# Shaping a nanobody against an Fe-S cluster protector protein

The target is an Fe-S cluster protector protein from a Chloroflexota bacterium. The binding site combines a pair of short strands with nearby loops and the C-terminal tail. All structures and binding outcomes here are computational predictions, not experimental measurements.

Target sequence: MGGGVRSEGPAVSVCSPAASDMSSIVCVRCGRIAEPMSEPPTGGPLGRQVQASVCPDCWAEWREVSGRVIAHYGLNMGNPDHRHQLRELMKEFLNLASGHQDQAGQ

Starting nanobody: EVQLVESGGGLVQAGESLRLSCAASGSDSPFYNEGWYRQPPGKQREGVAAINSRDITNYAESVKGRFAISKANAKNTVYLQMNSLRPEDTAVYYCKVLDEYGEYWGQGTQVTVSS

Modelled complex:
């Protein structure tokens, strides 16, 4: 949703920067400051969120763990509900927020 | 809606100190991660300092020993104490916080350090 330009006033409107606009990020999982991954590691808005928020080392840990998660829970990646479940486990593992933007319900 | 207001920026001489504040309003949830980024003129934004819900801190190498992040949870405020400022610390400084619903960025405050 990019950016409207406000014509005047003190109101603050800040879009989250893309990973490509940052030379380093604070990793939301480990807290270390690191260079972001060069490309989103998974598709869609979640992939962009991960790229902007999670360091490459923590992503690599998730990749290794995810195979074990799939086997342990018997997940079928052709099943949309199981893909959703894996995404939720990924968010929990990586310490990602629920994915809410600022709620514009006002 | 969470809103962040940075303050404390300004023009100072090399070697002086500034304290930045980032006050959050509109939040009903605790923040899990709080931090400061900066964007020097003509450069990409970079992480500077971070503090998590267990008070563990991390710093960029260029500021270790000179900057200190802290927070006052009762005031929903995160601080950046910047000591021994150098001209290369000149940047717009942004706070960023994360709660269970998402991430939020401040509008930025200018810090200019003259030699």
């Amino acid at each position: 949703m990019g950016g409207g330009v406000r014509s005047e006033g003190p109101a603050v409107s800040v879009c989250s920067p893309a990973a490509s606009d940052m030379s380093s990020i604070v990793c939301v999982r480990c807290g270390r400051i690191a260079e972001p991954m060069s490309e989103p590691p998974t598709g869609g808005p979640l992939g962009r969120q991960v790229q902007a928020s999670v360091c490459p080392d923590c992503w690599a840990e998730w990749r290794e763990v995810s195979g074990r998660v799939i086997a342990h829970y018997g997940l079928n990646m052709g099943n949309p509900d199981h893909r959703h479940q894996l995404r939720e486990l990924m968010k929990e593992f990586l310490n990602l927020a629920s994915g809410h933007q600022d709620q514009a319900g006002q | 809606e969470v809103q962040l207001v940075e303050s404390g920026g300004g023009l100072v001489q090399a070697g002086e100190s500034l304290r930045l504040s980032c006050a959050a309003s509109g939040s009903d949830s605790p923040f899990y991660n709080e931090g400061w980024y900066r964007q020097p003129p003509g450069k990409q934004r970079e992480g500077v300092a971070a503090i998590n819900s267990r008070d563990i801190t991390n710093y960029a190498e260029s500021v270790k020993g000179r900057f200190a992040i802290s927070k006052a949870n009762a005031k929903n405020t995160v601080y950046l104490q910047m000591n021994s400022l150098r001209p290369e610390d000149t940047a717009v400084y942004y706070c960023k916080v994360l709660d269970e619903y998402g991430e939020y960025w401040g509008q930025g405050t200018q810090v200019t350090v003259s030699s």

Numbering runs sequentially along each chain, without an antibody numbering scheme.

In the starting model, the nanobody's framework lies along the target's S20 to V26 stretch, with binder Y37, Q44, R45 and G47 hydrogen bonding to its backbone. CDR1 and CDR2 meet target V26, V28, G31 and R32, while CDR3 reaches the tail. Each variant is built on the current lead, initially this starting design, and compared with it.

## CDR3 and the target's tail

The first variant is E100Y+Y101T+E103L. Binder E100 hydrogen bonds through its backbone to target S98, binder Y101 rests against target H100, and binder E103 hydrogen bonds to target S16. The combination is predicted to bind worse and is dropped. The nanobody docks differently, with Y100 against target R68 and H72, T101 at target H72 and Y73, and L103 against target E92. Removing two acidic side chains and an aromatic ring may weaken the original arrangement.

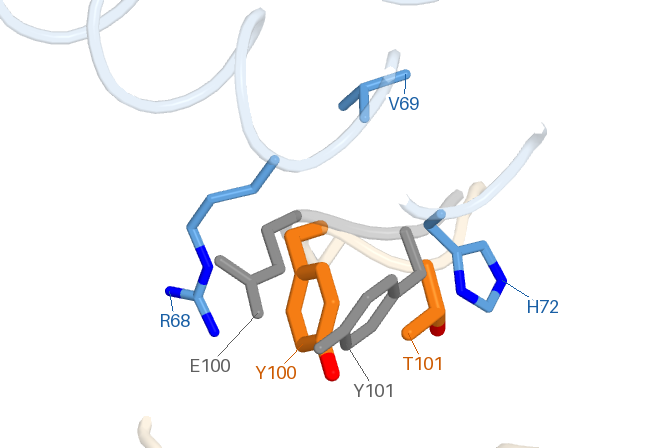
E100Y and Y101T near target R68, V69 and H72 in an overlay, with old side chains gray, new ones orange and target residues blue. Dashes in these pictures mark polar contacts in a single prediction; the description keeps to bonds found in a majority of the models.

## The CDRs around the target's strands

In N58R+G102Y, binder N58 hydrogen bonds to the backbone of target G31 and leans on target R32, while binder G102 only grazes target A97. The calculation strongly disfavors the pair and finds no reliable docking. Arginine would bring positive charge next to target R32, and tyrosine would restrict a flexible glycine position, so either could be responsible.

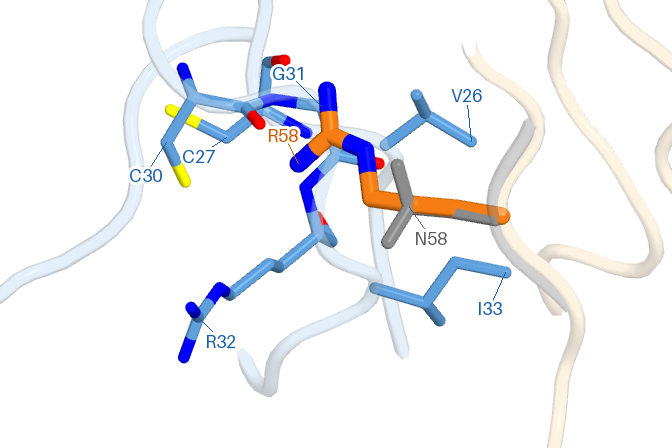
N58R overlaid on the lead's pose near target C30, G31, R32 and I33.

Next comes N33V+A50I+Y104K. Binder N33 hydrogen bonds to the backbone of target V28, binder A50 sits against target V26, and binder Y104 has no lasting contact. A large predicted loss follows, and the complex cannot be modelled with confidence. Valine cannot make asparagine's side-chain hydrogen bond, and isoleucine may be too bulky where alanine already meets the target.

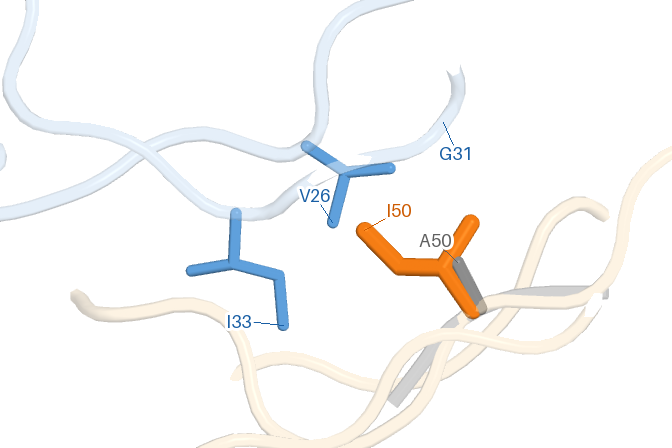
A50I overlaid on the lead's pose near target V26, G31 and I33.

G102D+Y104K changes two CDR3 residues at the margin: G102 skims target A97, and Y104 stays clear of the target. This variant underperforms badly in silico, again without a dependable pose. Lost contacts offer little explanation, but the loop may need glycine's backbone freedom at position 102.

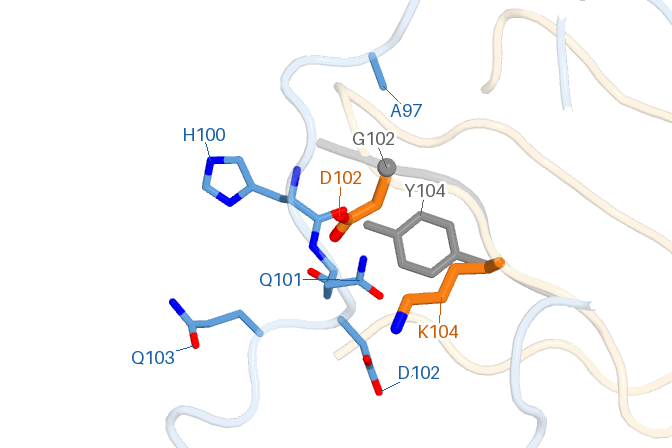
G102D and Y104K overlaid on the lead's pose near target A97, H100 and D102.

A50R+N58R places arginines where CDR2 touches target V26, G31 and R32. It is expected to reduce affinity sharply. The nanobody moves to another pose, in which R50 forms a salt bridge with target D102 and both arginines hydrogen bond to target N95. These long, charged side chains probably fit poorly against the strands, and attractive contacts elsewhere do not make up for leaving them.

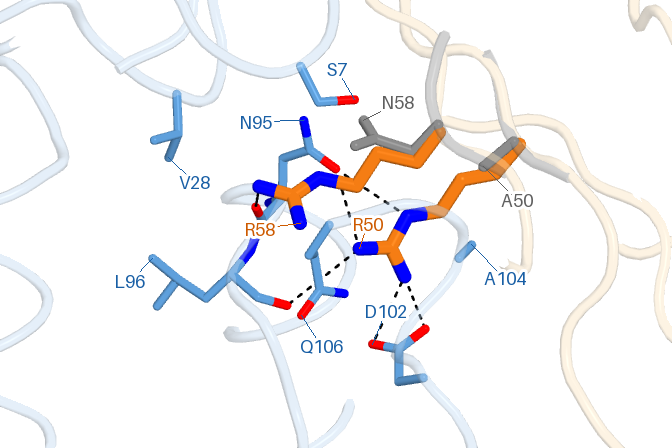
A50R and N58R in an overlay near target N95, L96 and D102.

With N33R+Y59A, the residues replaced are N33, which bonds to the target V28 backbone, and Y59, which brushes target I33. Predicted binding is much worse, and no convincing pose emerges. A charged arginine may be ill suited to the nonpolar surface of target V26 and V28, although losing the tyrosine could also matter.

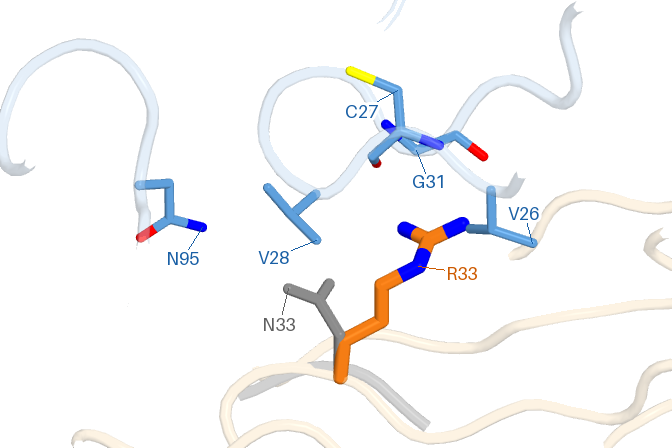
N33R overlaid on the lead's pose near target V26, V28 and G31.

N33P+N58G replaces both asparagines that hydrogen bond to the target backbone, at V28 and G31. The variant is heavily disfavored by the calculation, which leaves its placement uncertain. Neither replacement can make those side-chain bonds, and both may disturb the binder's backbone, proline by constraining it and glycine by loosening it. The starting design remains the current lead.

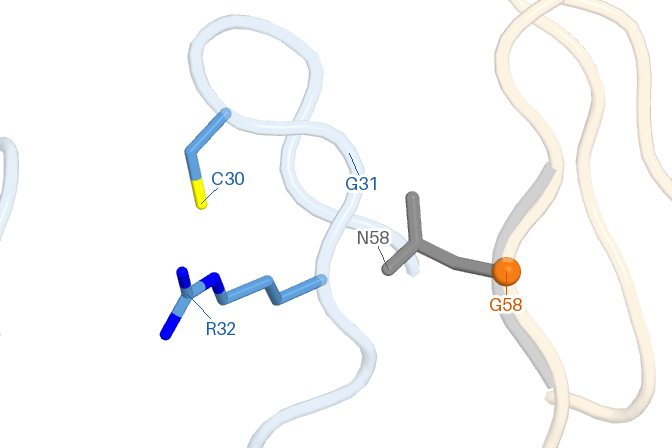
N58G overlaid on the lead's pose near target C30, G31 and R32.

## The CDR3 rim and the target's turn at G31

D99K+E103L alters binder D99, in faint contact with target A97, and E103, the hydrogen-bond partner of target S16. The result is a predicted loss, and the pair is set aside. The docking changes, leaving K99 without a stable partner and L103 just reaching target E92. Both variants containing E103L shift the pose, which hints that the glutamate helps orient the starting design.

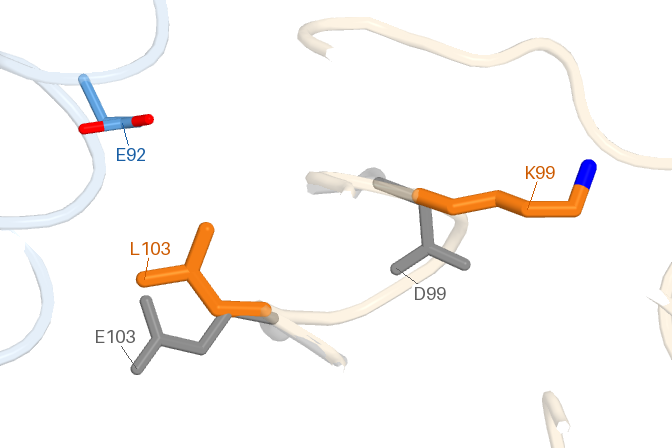
D99K and E103L in an overlay near target E92.

N33M+Y59Q revisits N33, with its bond to the target V28 backbone, and Y59, at the fringe of target I33. It outperforms the starting design in silico and becomes the current lead. M33 lies across target V26, V28 and G31, while Q59 stays peripheral and binder W105 loses contact with target S16. Methionine's flexible, unbranched, nonpolar chain may fit this patch in a way that valine, proline and arginine cannot. It is the likelier contributor, though the two changes are not separated.

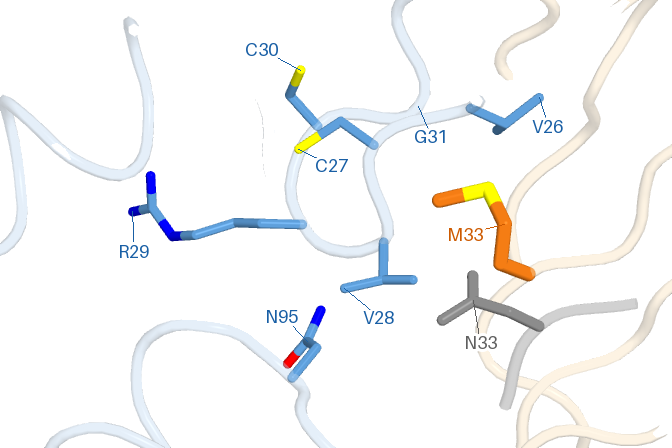
N33M beside target V26, V28 and G31.

The following variant is N58D+L98N+E100R. Binder N58 bonds to the target G31 backbone, L98 presses on target V28, and E100 now only skirts target A97 and S98. The calculation favors the trio, and all three changes carry forward. D58 lies against target R32 and hydrogen bonds to the backbone of target I33. N98 and R100 touch the target only lightly, but binder Y32 gains packing and a hydrogen bond at target N95. The benefit may come from aspartate's charge near R32 or from a subtle repositioning of the loops.

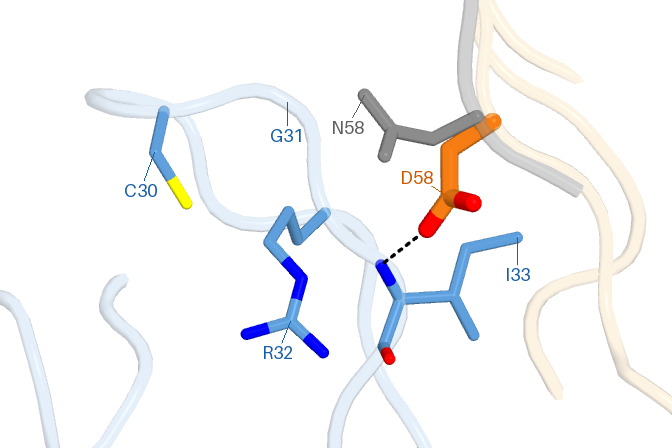
N58D beside target G31, R32 and I33.

D58N+Y104K restores the asparagine where D58 meets target R32 and I33, and replaces Y104, which still lacks a regular partner. This is expected to enhance affinity, making it the current lead. N58 recovers the hydrogen bond to target G31 and binder N98 settles against target V28, although binder Y32 loses its hydrogen bond to target N95. An amide can donate to a backbone carbonyl, which may suit this turn. K104 makes no consistent contact, so any contribution is probably indirect. Its presence in two earlier predicted losses shows how accompanying changes can obscure a residue's effect.

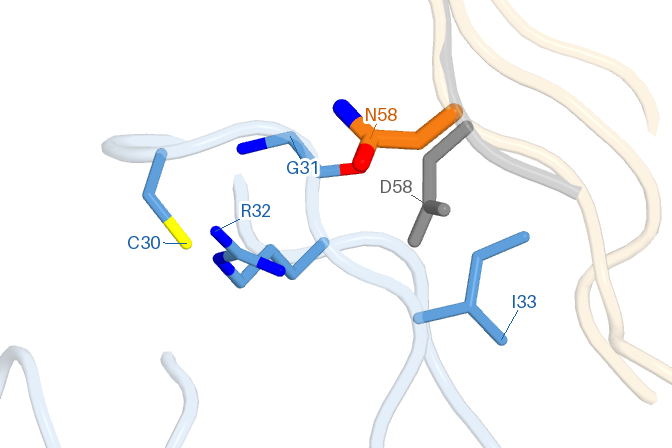
D58N beside target G31, R32 and I33.

## CDR3 beside target V28 and A97

N98I+R100E+K104Y changes N98, which rests on target V28, R100, which brushes target A97, G105 and Q106, and K104, which stands apart from the target. The variant is predicted to bind far worse and is discarded. I98 still contacts target V28 and E100 forms backbone hydrogen bonds with target S98, but binder Y32 leaves target N95. That lost contact or the loop's more negative charge may outweigh the added bonds.

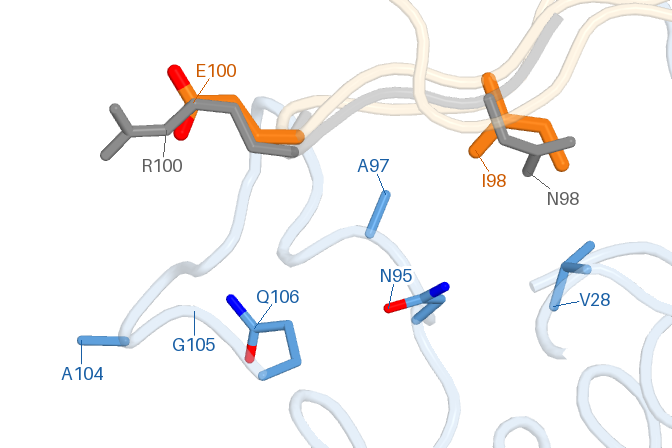
N98I and R100E near target V28, N95 and A97.

R100L+G102L puts leucines at two positions that lightly touch the tail around target A97. The calculation returns a large predicted loss. L100 forms a backbone hydrogen bond with target S98, binder Y32 regains its bond to target N95, and L102 finds no partner. Meanwhile, binder R45 loses contact with target P17 and binder N98 with target V28. Reshaping CDR3 may loosen packing elsewhere, in keeping with the other replacements of G102.

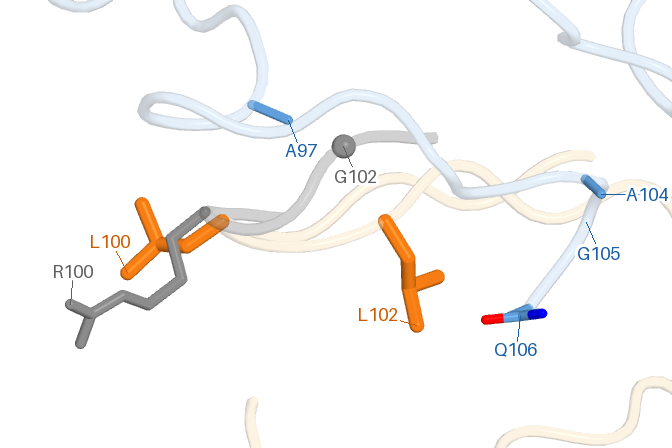
R100L and G102L near target A97, G105 and Q106.

## CDR1 and CDR2 over target V26

In M33L+N58D+R100E, binder M33 spans target V26, V28 and G31, N58 bonds to target G31, and R100 grazes the tail. This combination underperforms the current lead in silico. L33 keeps both valines but misses target G31, D58 returns to target R32 and I33, and E100 remains marginal. Binder Y32 hydrogen bonds to target N95 again, but binder Y37 and N98 lose contact with target M22 and V28, respectively. Leucine's shorter reach may contribute, though two earlier changes are also undone here.

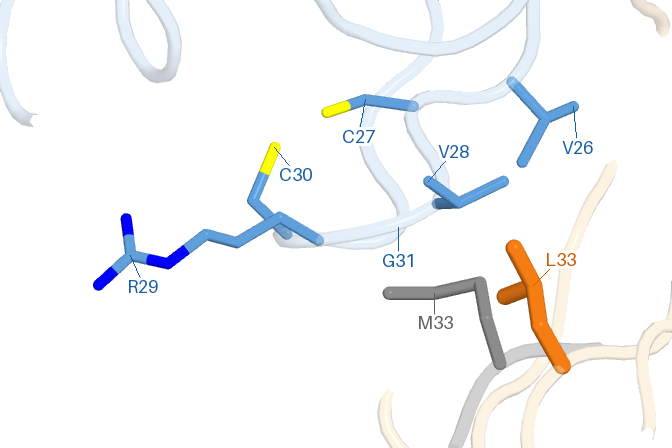
M33L beside target V26, V28 and G31.

Y32R+A50F replaces Y32, which lies against target N95, and A50, which lies against target V26. Affinity is expected to fall steeply, and no trustworthy pose is found. Like isoleucine and arginine before it, phenylalanine may overfill the space at position 50. Removing the tyrosine ring could add to the cost.

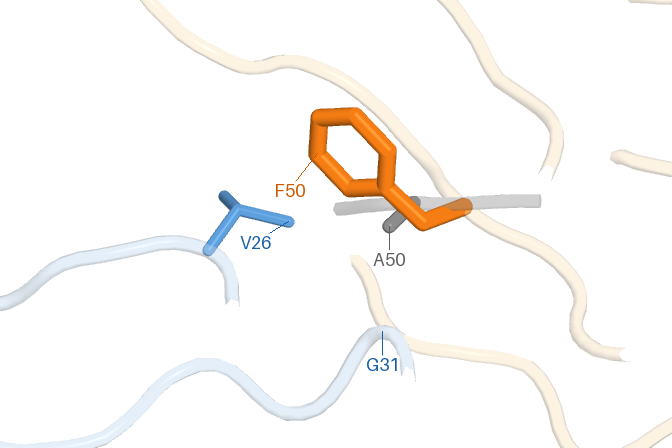
A50F overlaid on the lead's pose near target V26 and G31.

## The base and tip of CDR3

K96L+Y101V involves two light contacts, binder K96 with target S53 and binder Y101 with target A97 and S98. The pair is disfavored by the calculation. L96 has no persistent partner, while the backbone of V101 hydrogen bonds to target H100. These contacts do not explain the result.

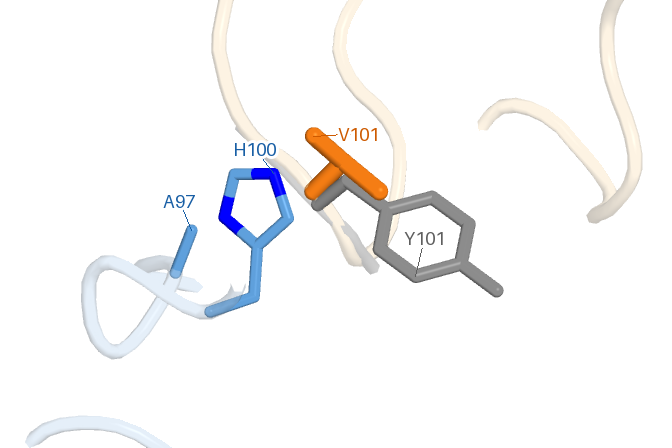
Y101V in an overlay near target A97 and H100.

N98L+Y101R returns leucine to the position facing target V28 and replaces the tyrosine at the edge of target A97 and S98. Predicted binding drops substantially. L98 keeps the V28 contact and R101 only brushes target S98, but binder M33 loses its packing on target V26. Since positions 33 and 98 both meet target V28, leucine may nudge the methionine out of place.

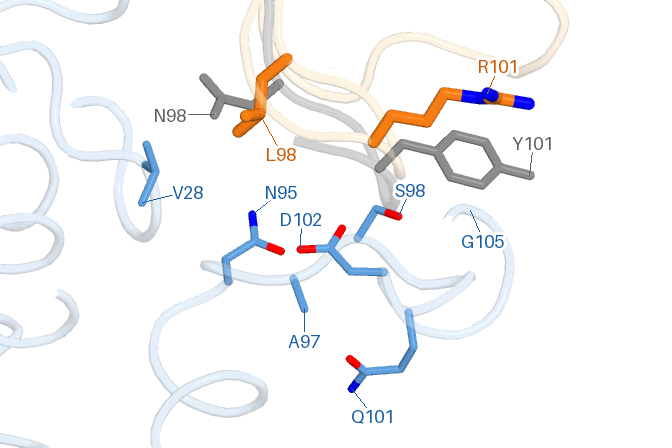
N98L and Y101R near target V28, A97 and S98.

N98F+Y101M changes the same residues, N98 against target V28 and Y101 beside target A97 and S98. It is predicted to bind worse, so the current lead stands. F98 reaches both target V28 and L96, while M101 makes slight contact with target A97 and H100. The extra nonpolar contact does not yield a net gain, perhaps because the ring crowds its neighbors or because the tyrosine supports the loop.

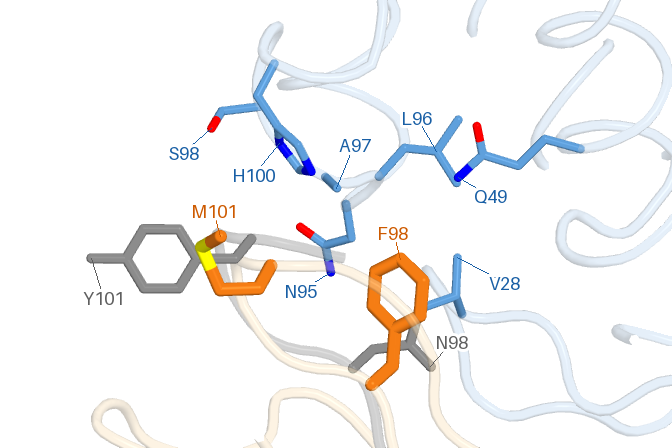
N98F and Y101M near target V28, L96, A97 and H100.

## The whole interface

The best design is the lead obtained with D58N+Y104K. Relative to the start, it carries N33M+Y59Q+L98N+E100R+Y104K. Its interface is modelled with confidence, and it is predicted to bind far better than the starting nanobody.

Final sequence: EVQLVESGGGLVQAGESLRLSCAASGSDSPFYMEGWYRQPPGKQREGVAAINSRDITNQAESVKGRFAISKANAKNTVYLQMNSLRPEDTAVYYCKVNDRYGEKWGQGTQVTVSS

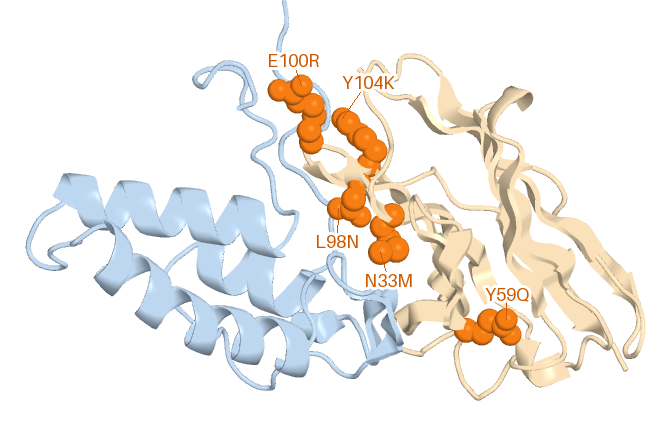
The final complex, with the target in pale blue, the binder in pale orange and side chains that differ from the start as orange spheres.

## What this target wants from a binder

The predictions favor a nanobody whose framework follows the target's exposed backbone. Binder Q44, R45 and G47 hydrogen bond along target S20 to S24, Y37 covers target M22, I25 and V26, and R45 and W105 meet target P17. These positions are never varied, so their importance is inferred from the models alone.

Around target V26, V28 and G31, the calculations favor a flexible nonpolar methionine at binder position 33, a small alanine at 50 and a hydrogen-bonding asparagine at 58, where aspartate also appears tolerated. Binder Y32 adds an aromatic contact with target N95. In CDR3, the preferred combination is a compact polar N98 against target V28, with R100, Y101, G102 and K104, whose effects may be largely indirect.

The predictions argue against bulk at binder position 50, arginine at 33 or 58, replacing Y101 or G102, leucine at 103, and larger nonpolar residues at 98 once M33 is present. Every variant combines changes, so these preferences are patterns rather than isolated effects. Throughout, they favor preserving the fit along the target's strands over adding contacts to its tail.